The site considered here, on a BLUF domain-containing protein from Aequorivita, posed a problem of mixed chemistry. Its strands and helices presented aliphatic and aromatic side chains among polar and charged ones, so a binder had to cover nonpolar surface without stripping water from polar groups and leaving them unpaired. Variants of a nanobody were compared at this site, each with its parent, the best design up to that point. All structures and binding outcomes were computed rather than measured.

The target sequence was: MNDLGLITRGFFYLYIRMEHTICYLSKEAEALKDSELESLFKFIVAMNPTLNISGALLYNNNFFLQVLEGKKEIIKELFAKIRKDKRHKDILMILDQKIENRIFENYEANFSIMKTKKDIEKLNTYLSHYDFENKYPKNIKTLIEPFLL

The starting nanobody sequence was: ELQLVESGGGLVQAGGSLTVSCAASGRIDGYNFIGWSRQAPGKERELVAGILLNRNPIYADSVKGRFTISRDNAKNTLYLQMNSLKPEDTAMYYCAAGTFTLRSRSFLDDIAYWGQGTQVTVSG

Computed backbone of the complex, before any changes:
């Protein structure tokens, strides 16, 4: 008779499912040099795996669209630094919510930089394999539509 | 063809609340964005809040948690509830509709229709 075992397993199950996403759109503050962009992308690709963050960054000369997935405290701390980064401005918050499951964890080495329409078309095809009842992948698919025309 | 008419602006004390409305006449279904921008004296016009792709509310970081956008499809009307107002929220507020492709240089370059604006002044 171990009523605590059932409660403990249910409680542990809830903690495992407490993943979080932040999604935002922002404008490039000043035109970045190619070297500055390469440094930024290299830093993101190097740092995000060490923090167990998955997601994507879409960049087209004027805009950043970023999706971050991970533990809430970790991605909130990262976003606090992103908000203060002078390379972008006019941040539009799109998602800041709990998620049951990550969608980028097994996509393009868990975090990808997308610069071309072909990059975004590949993501769109990947997202089409999720059920339309799954709200989070559906929201991301909807958000990338402007990049596809 | 599409006309956007704002109302509800006025003078309010800091910490107060105000709701502005945008009545649309004409077809909105050809646009993927409807929302609000604002322009303070001497500043560039900026997006404040909107509904992207007919479902996703988006907010400028400076207003998130204080402003709430909503839409009444039966009345073809967009609302912006502004709470915890600050003097820096003082601006002319414009209703806007357009088609964001994110290939333009600015969010505002994709706006096809602007309202005339409604003044919000936050004193204190």
């Amino acid at each position: 008779m171990n009523d605590l075992g059932l409660i403990t397993r249910g409680f542990f199950y809830l903690y495992i499912r407490m993943e979080h996403t932040i999604c935002y759109l922002s404008k490039e503050a000043e035109a970045l040099k190619d070297s500055e962009l390469e440094s930024l992308f290299k830093f993101i690709v190097a740092m995000n795996p060490t923090l167990n963050i998955s997601g994507a960054l879409l960049y087209n000369n004027n805009f950043f669209l970023q999706v971050l997935e991970g533990k809430k405290e970790i991605i909130k701390e990262l976003f606090a630094k992103i908000r203060k980064d002078k390379r972008h401005k006019d941040i539009l918050m799109i998602l800041d919510q709990k998620i049951e499951n990550r969608i980028f964890e097994n996509y393009e080495a868990n975090f990808s930089i997308m610069k071309t329409k072909k990059d975004i078309e590949k993501l769109n095809t990947y997202l089409s394999h999720y059920d339309f009842e799954n709200k989070y992948p559906k929201n991301i698919k909807t958000l990338i539509e402007p990049f596809l025309l | 063809e599409l006309q956007l008419v704002e109302s509800g602006g006025g003078l309010v004390q800091a910490g107060g609340s105000l709701t502005v409305s945008c009545a649309a006449s004409g077809r909105i279904d050809g646009y993927n964005f409807i929302g609000w921008s604002r322009q303070a004296p001497g500043k560039e016009r900026e997006l404040v809040a909107g509904i992207l792709l007919n479902r996703n509310p988006i907010y400028a970081d400076s207003v998130k948690g204080r402003f709430t956008i909503s839409r009444d499809n039966a009345k073809n009307t967009l609302y912006l509830q502004m709470n915890s107002l600050k003097p820096e929220d003082t601006a002319m507020y414009y209703c806007a509709a357009g088609t964001f492709t994110l290939r333009s240089r600015s969010f505002l370059d994709d706006i096809a229709y602007w309202g005339q604006g409604t003044q919000v002044t936050v004193s204190g």

Residues were numbered sequentially along each chain, without an antibody numbering scheme, and all substitutions were in the binder.

F107M, in CDR3, was predicted to benefit binding relative to the starting design. That design could not be placed reliably on the target, whereas in the variant M107 rested against the target's strand residues L25, F63 and L92. A flexible methionine may have fitted this hydrophobic patch more easily than a rigid ring. The variant became the parent.

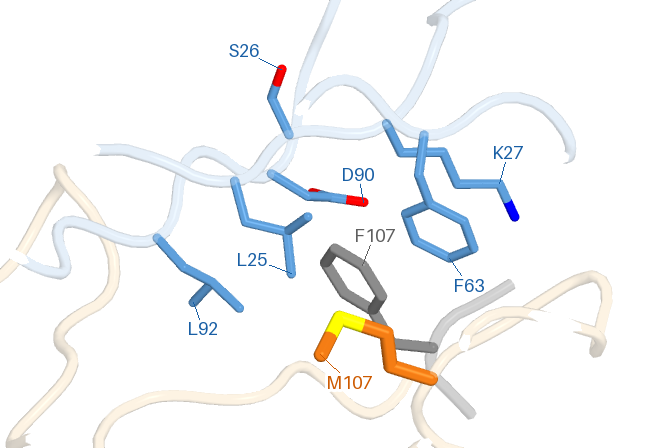
F107M is shown near target L25, F63 and L92, with the old side chain in gray, the new one in orange and the target's residues in blue. Here and below, any dashes link polar atoms that lie close in one sampled model; some don't hold up in repeat predictions, and the text doesn't count them.

With S106Y, the binder was expected to bind far less avidly. S106 had only grazed target K27 and F63, and the variant had no dependable binding geometry. There may have been too little room for a large side chain at this point in CDR3, and serine was retained.

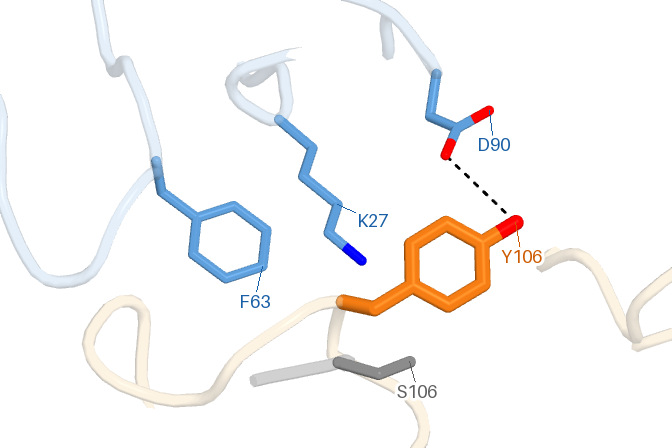
S106Y is shown with target K27, F63 and D90.

When the parent was altered by R103D, also in CDR3, it was predicted to bind far less strongly. R103 had hydrogen bonded through its backbone to target N61 and through its side chain to the backbone of target L149; the variant could not be positioned with confidence. Aspartate, short and anionic, was plausibly a poor partner for the target's C-terminal end, and it was not kept.

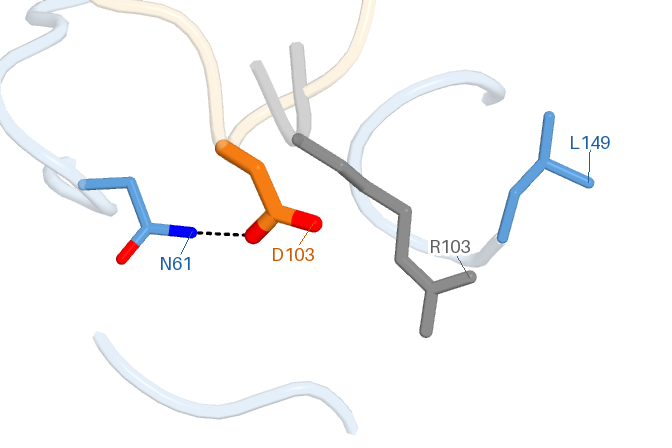
R103D is shown with target N61 and L149.

P57A, in CDR2, left the modelled hold on the target about as it was. Proline and alanine alike only brushed target M93 and I94, suggesting that neither contributed much to the interface. The parent kept its proline.

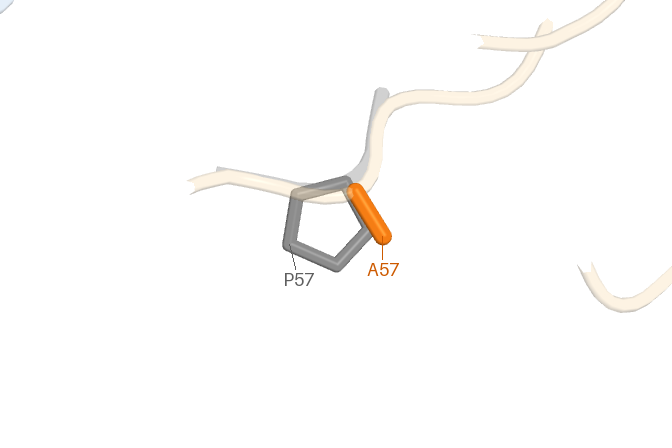
P57A is shown with no target residue close enough to be drawn.

R55Q, in the same loop, was predicted to be highly detrimental to binding. R55 had lain against target K138 despite their like charges, and glutamine left the complex without a reliable arrangement. The packing afforded by the long arginine side chain may have outweighed the repulsion. R55 stayed.

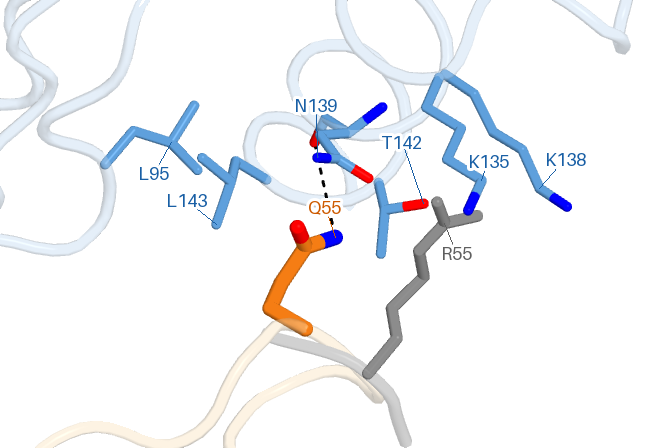
R55Q is shown with target K138, N139 and T142.

With T101F, in CDR3, the binder was likely to bind far less avidly. T101 had made only marginal contact with target P146 and F147, and no trustworthy placement emerged for the variant. Although those neighbours were hydrophobic, they perhaps left no space for another ring. The substitution was discarded.

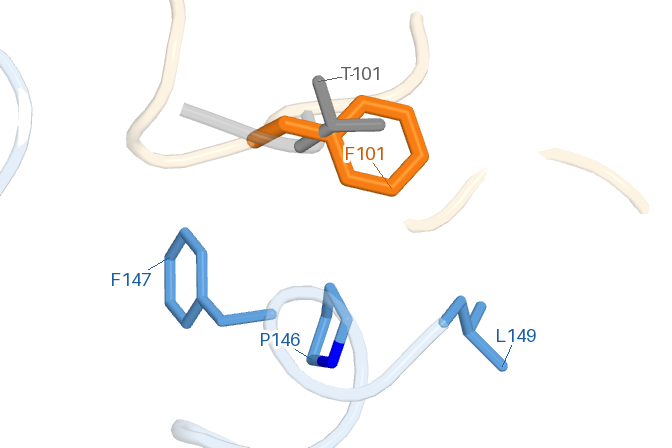
T101F is shown with target P146, F147 and L149.

When N56I was introduced into CDR2, the binder was predicted to bind far more strongly. Asparagine had skimmed target I94, L95, N139, T142 and L143, while isoleucine settled against the helical residues N139, T142 and L143. Binder R55 also gained a hydrogen bond to T142, although binder L53 lost its packing against L143. A branched, nonpolar side chain probably complemented this helix face better than an amide, and the variant became the parent.

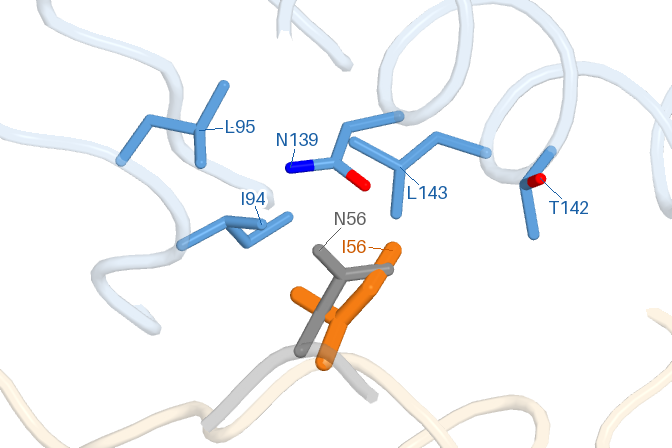
N56I is shown with target I94, L95, N139, T142 and L143.

R105N, in CDR3, left the computed hold essentially unchanged. Both residues hydrogen bonded to target K27 through the binder's backbone, which probably explained why the side chain could be exchanged. The substitution was not carried forward.

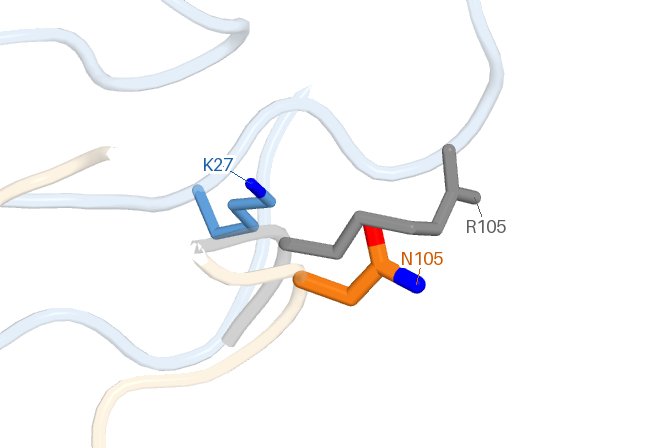
R105N is shown with target K27.

R103L was predicted to be very harmful to binding in this parent. Arginine had bonded to target N61 through its backbone and had both packed against target L149 and bonded to its main chain; the leucine variant found no well-defined position. Leucine could not supply the side-chain hydrogen bond, which may have mattered in this background. Arginine remained.

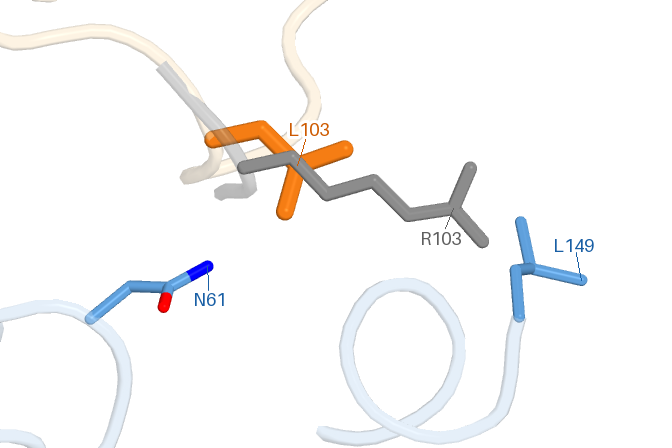
R103L is shown with target N61 and L149.

With S104G, the binder was expected to bind more avidly. This CDR3 serine had scarcely met target N61 and F63, but glycine formed a backbone hydrogen bond to N61, while binder I56 ceased to pack against target T142. Glycine's wider range of backbone angles may have let the loop turn toward its partner. This variant became the parent.

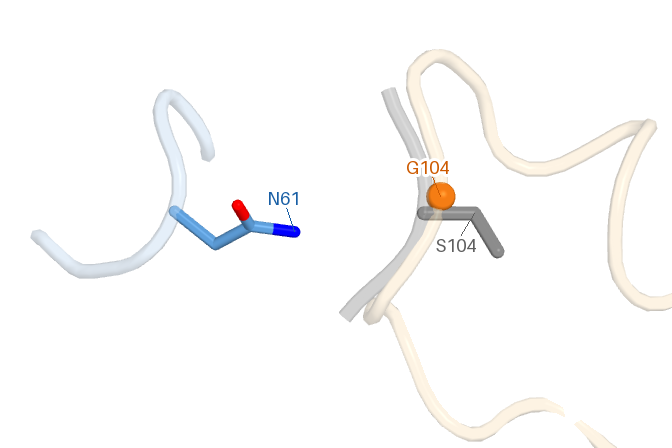
S104G is shown with target N61.

When that parent received R103Y, it was predicted to bind far less strongly. The arginine's hydrogen bonds to target N61 and L149 gave way to a complex that could not be modelled with confidence. A rigid phenol was perhaps hard to accommodate where a flexible chain had lain, and it was rejected.

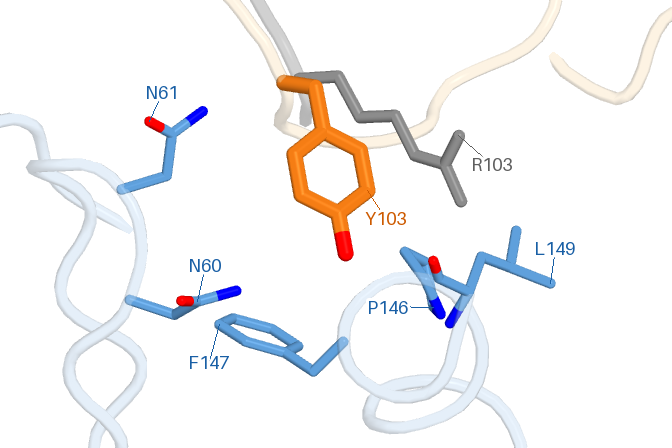
R103Y is shown with target N60, N61, P146, F147 and L149.

L53N, in CDR2, left the predicted hold tighter. Asparagine packed against target T142 just as leucine had, but binder I56 regained its contact with T142 and binder M107 added one with target S26. The benefit may therefore have come from a subtle reseating of the binder, since the local contact did not explain it. The substitution was carried forward.

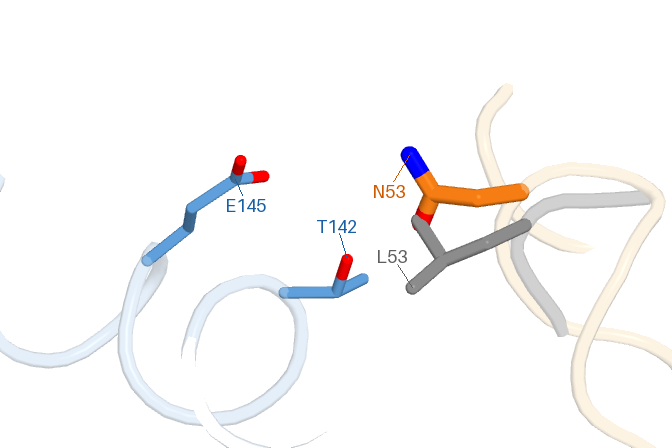
L53N is shown with target T142 and E145.

R103W was likely to be strongly detrimental to binding relative to this parent. Tryptophan preserved the backbone bond to target N61 and the packing against target L149, and binder N53 gained a hydrogen bond to target E145, but the side-chain bond to L149 disappeared. These changes hardly accounted for so large a decline, to which the bulk of the indole may have contributed. The parent was kept.

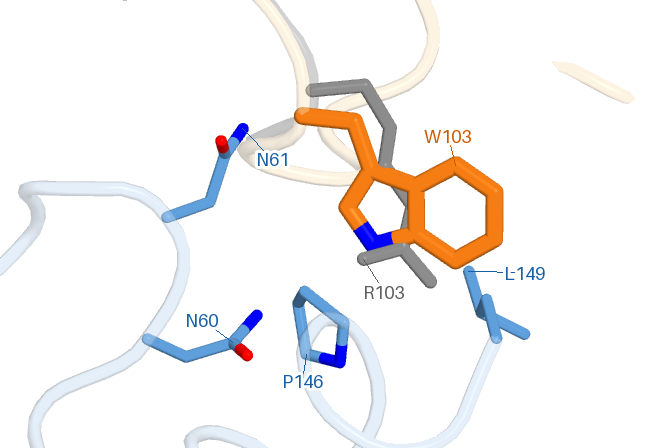
R103W is shown with target N60, N61, P146 and L149.

With R103L, now made in a parent carrying S104G and L53N, the binder was expected to bind about as well as that parent. Leucine kept the backbone bond to target N61 and packed against target L149 without hydrogen bonding to it. Binder L52 gained packing against target T142, and binder F100 against target L25 and L143. Conversely, binder G104 lost its backbone bond to target K27, and binder M107 its packing against target L25 and S26. Gains and losses may have cancelled, implying that the need for arginine depended on the surrounding sequence. Leucine was not adopted.

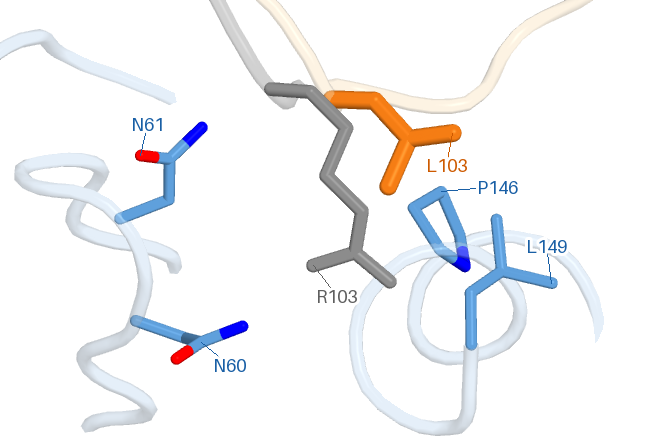
R103L is shown with target N60, N61, P146 and L149.

When edited by S106M, the binder was predicted to bind less strongly. Serine had lightly touched target F63, whereas methionine made no persistent contact. Binder L102 and R103 lost their backbone bonds to target N61, and R103 its packing against target L149, although binder L52 gained contact with target T142. As with tyrosine here, a larger side chain may have displaced CDR3, and serine was retained.

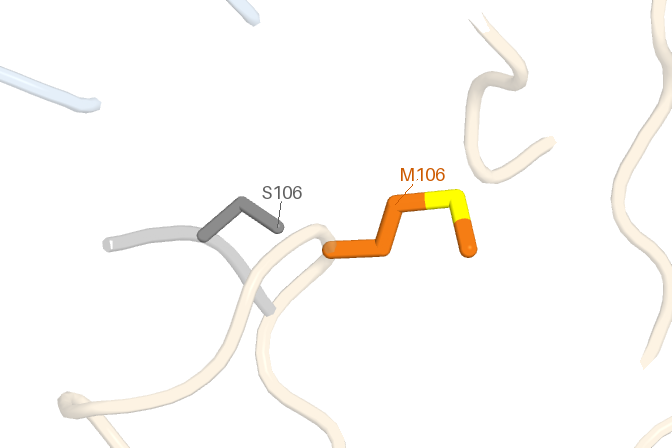
S106M is shown with the old binder laid onto the new pose and no target residue close enough to be drawn.

The best design overall combined F107M, N56I, S104G and L53N. It had a confidently modelled interface and was predicted to bind far better than the starting nanobody.

Its sequence was: ELQLVESGGGLVQAGGSLTVSCAASGRIDGYNFIGWSRQAPGKERELVAGILNNRIPIYADSVKGRFTISRDNAKNTLYLQMNSLKPEDTAMYYCAAGTFTLRGRSMLDDIAYWGQGTQVTVSG

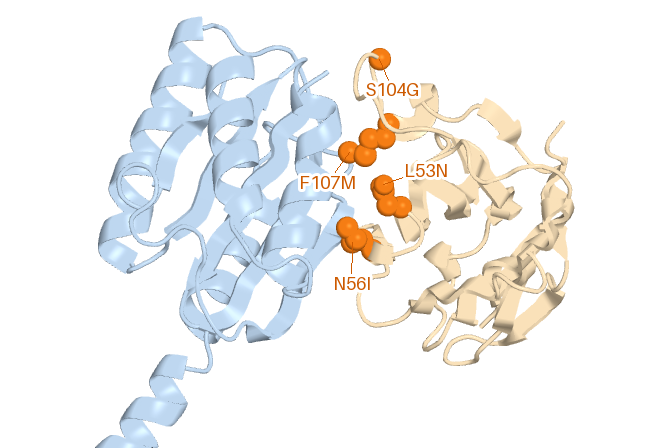
The whole final complex is shown with the target in pale blue, the binder in pale orange and the side chains that differ from the start as orange spheres.

Taken together, the predictions favored a binder that covered both the strands and the C-terminal helix of this target. In CDR3, they favored flexible, nonpolar M107 against target L25, S26, F63 and L92, while binder L102 bridged target L25, F63, P146 and F147. The backbone of binder residues 102 to 104 bonded to target N61, with glycine preferred to serine at 104. In CDR2, they favored hydrophobic I56 against target N139, T142 and L143, polar N53 beside T142, and long R55, which lay against target K138 and hydrogen bonded to N139 and T142. Other contacts were never varied: binder L47, I58 and K64 packed against target L92, I94 and M93, respectively, binder Y59 and D61 paired backbones with target M93 and I91, and D61 formed a salt bridge with target R83.

The predictions argued against aromatic residues at binder positions 101, 103, 106 and 107, as well as methionine at 106, aspartate at 103 and glutamine at 55. Arginine was the most dependable choice at 103, where leucine was tolerated in only one background, while positions 57 and 105 were indifferent to the substitutions tried.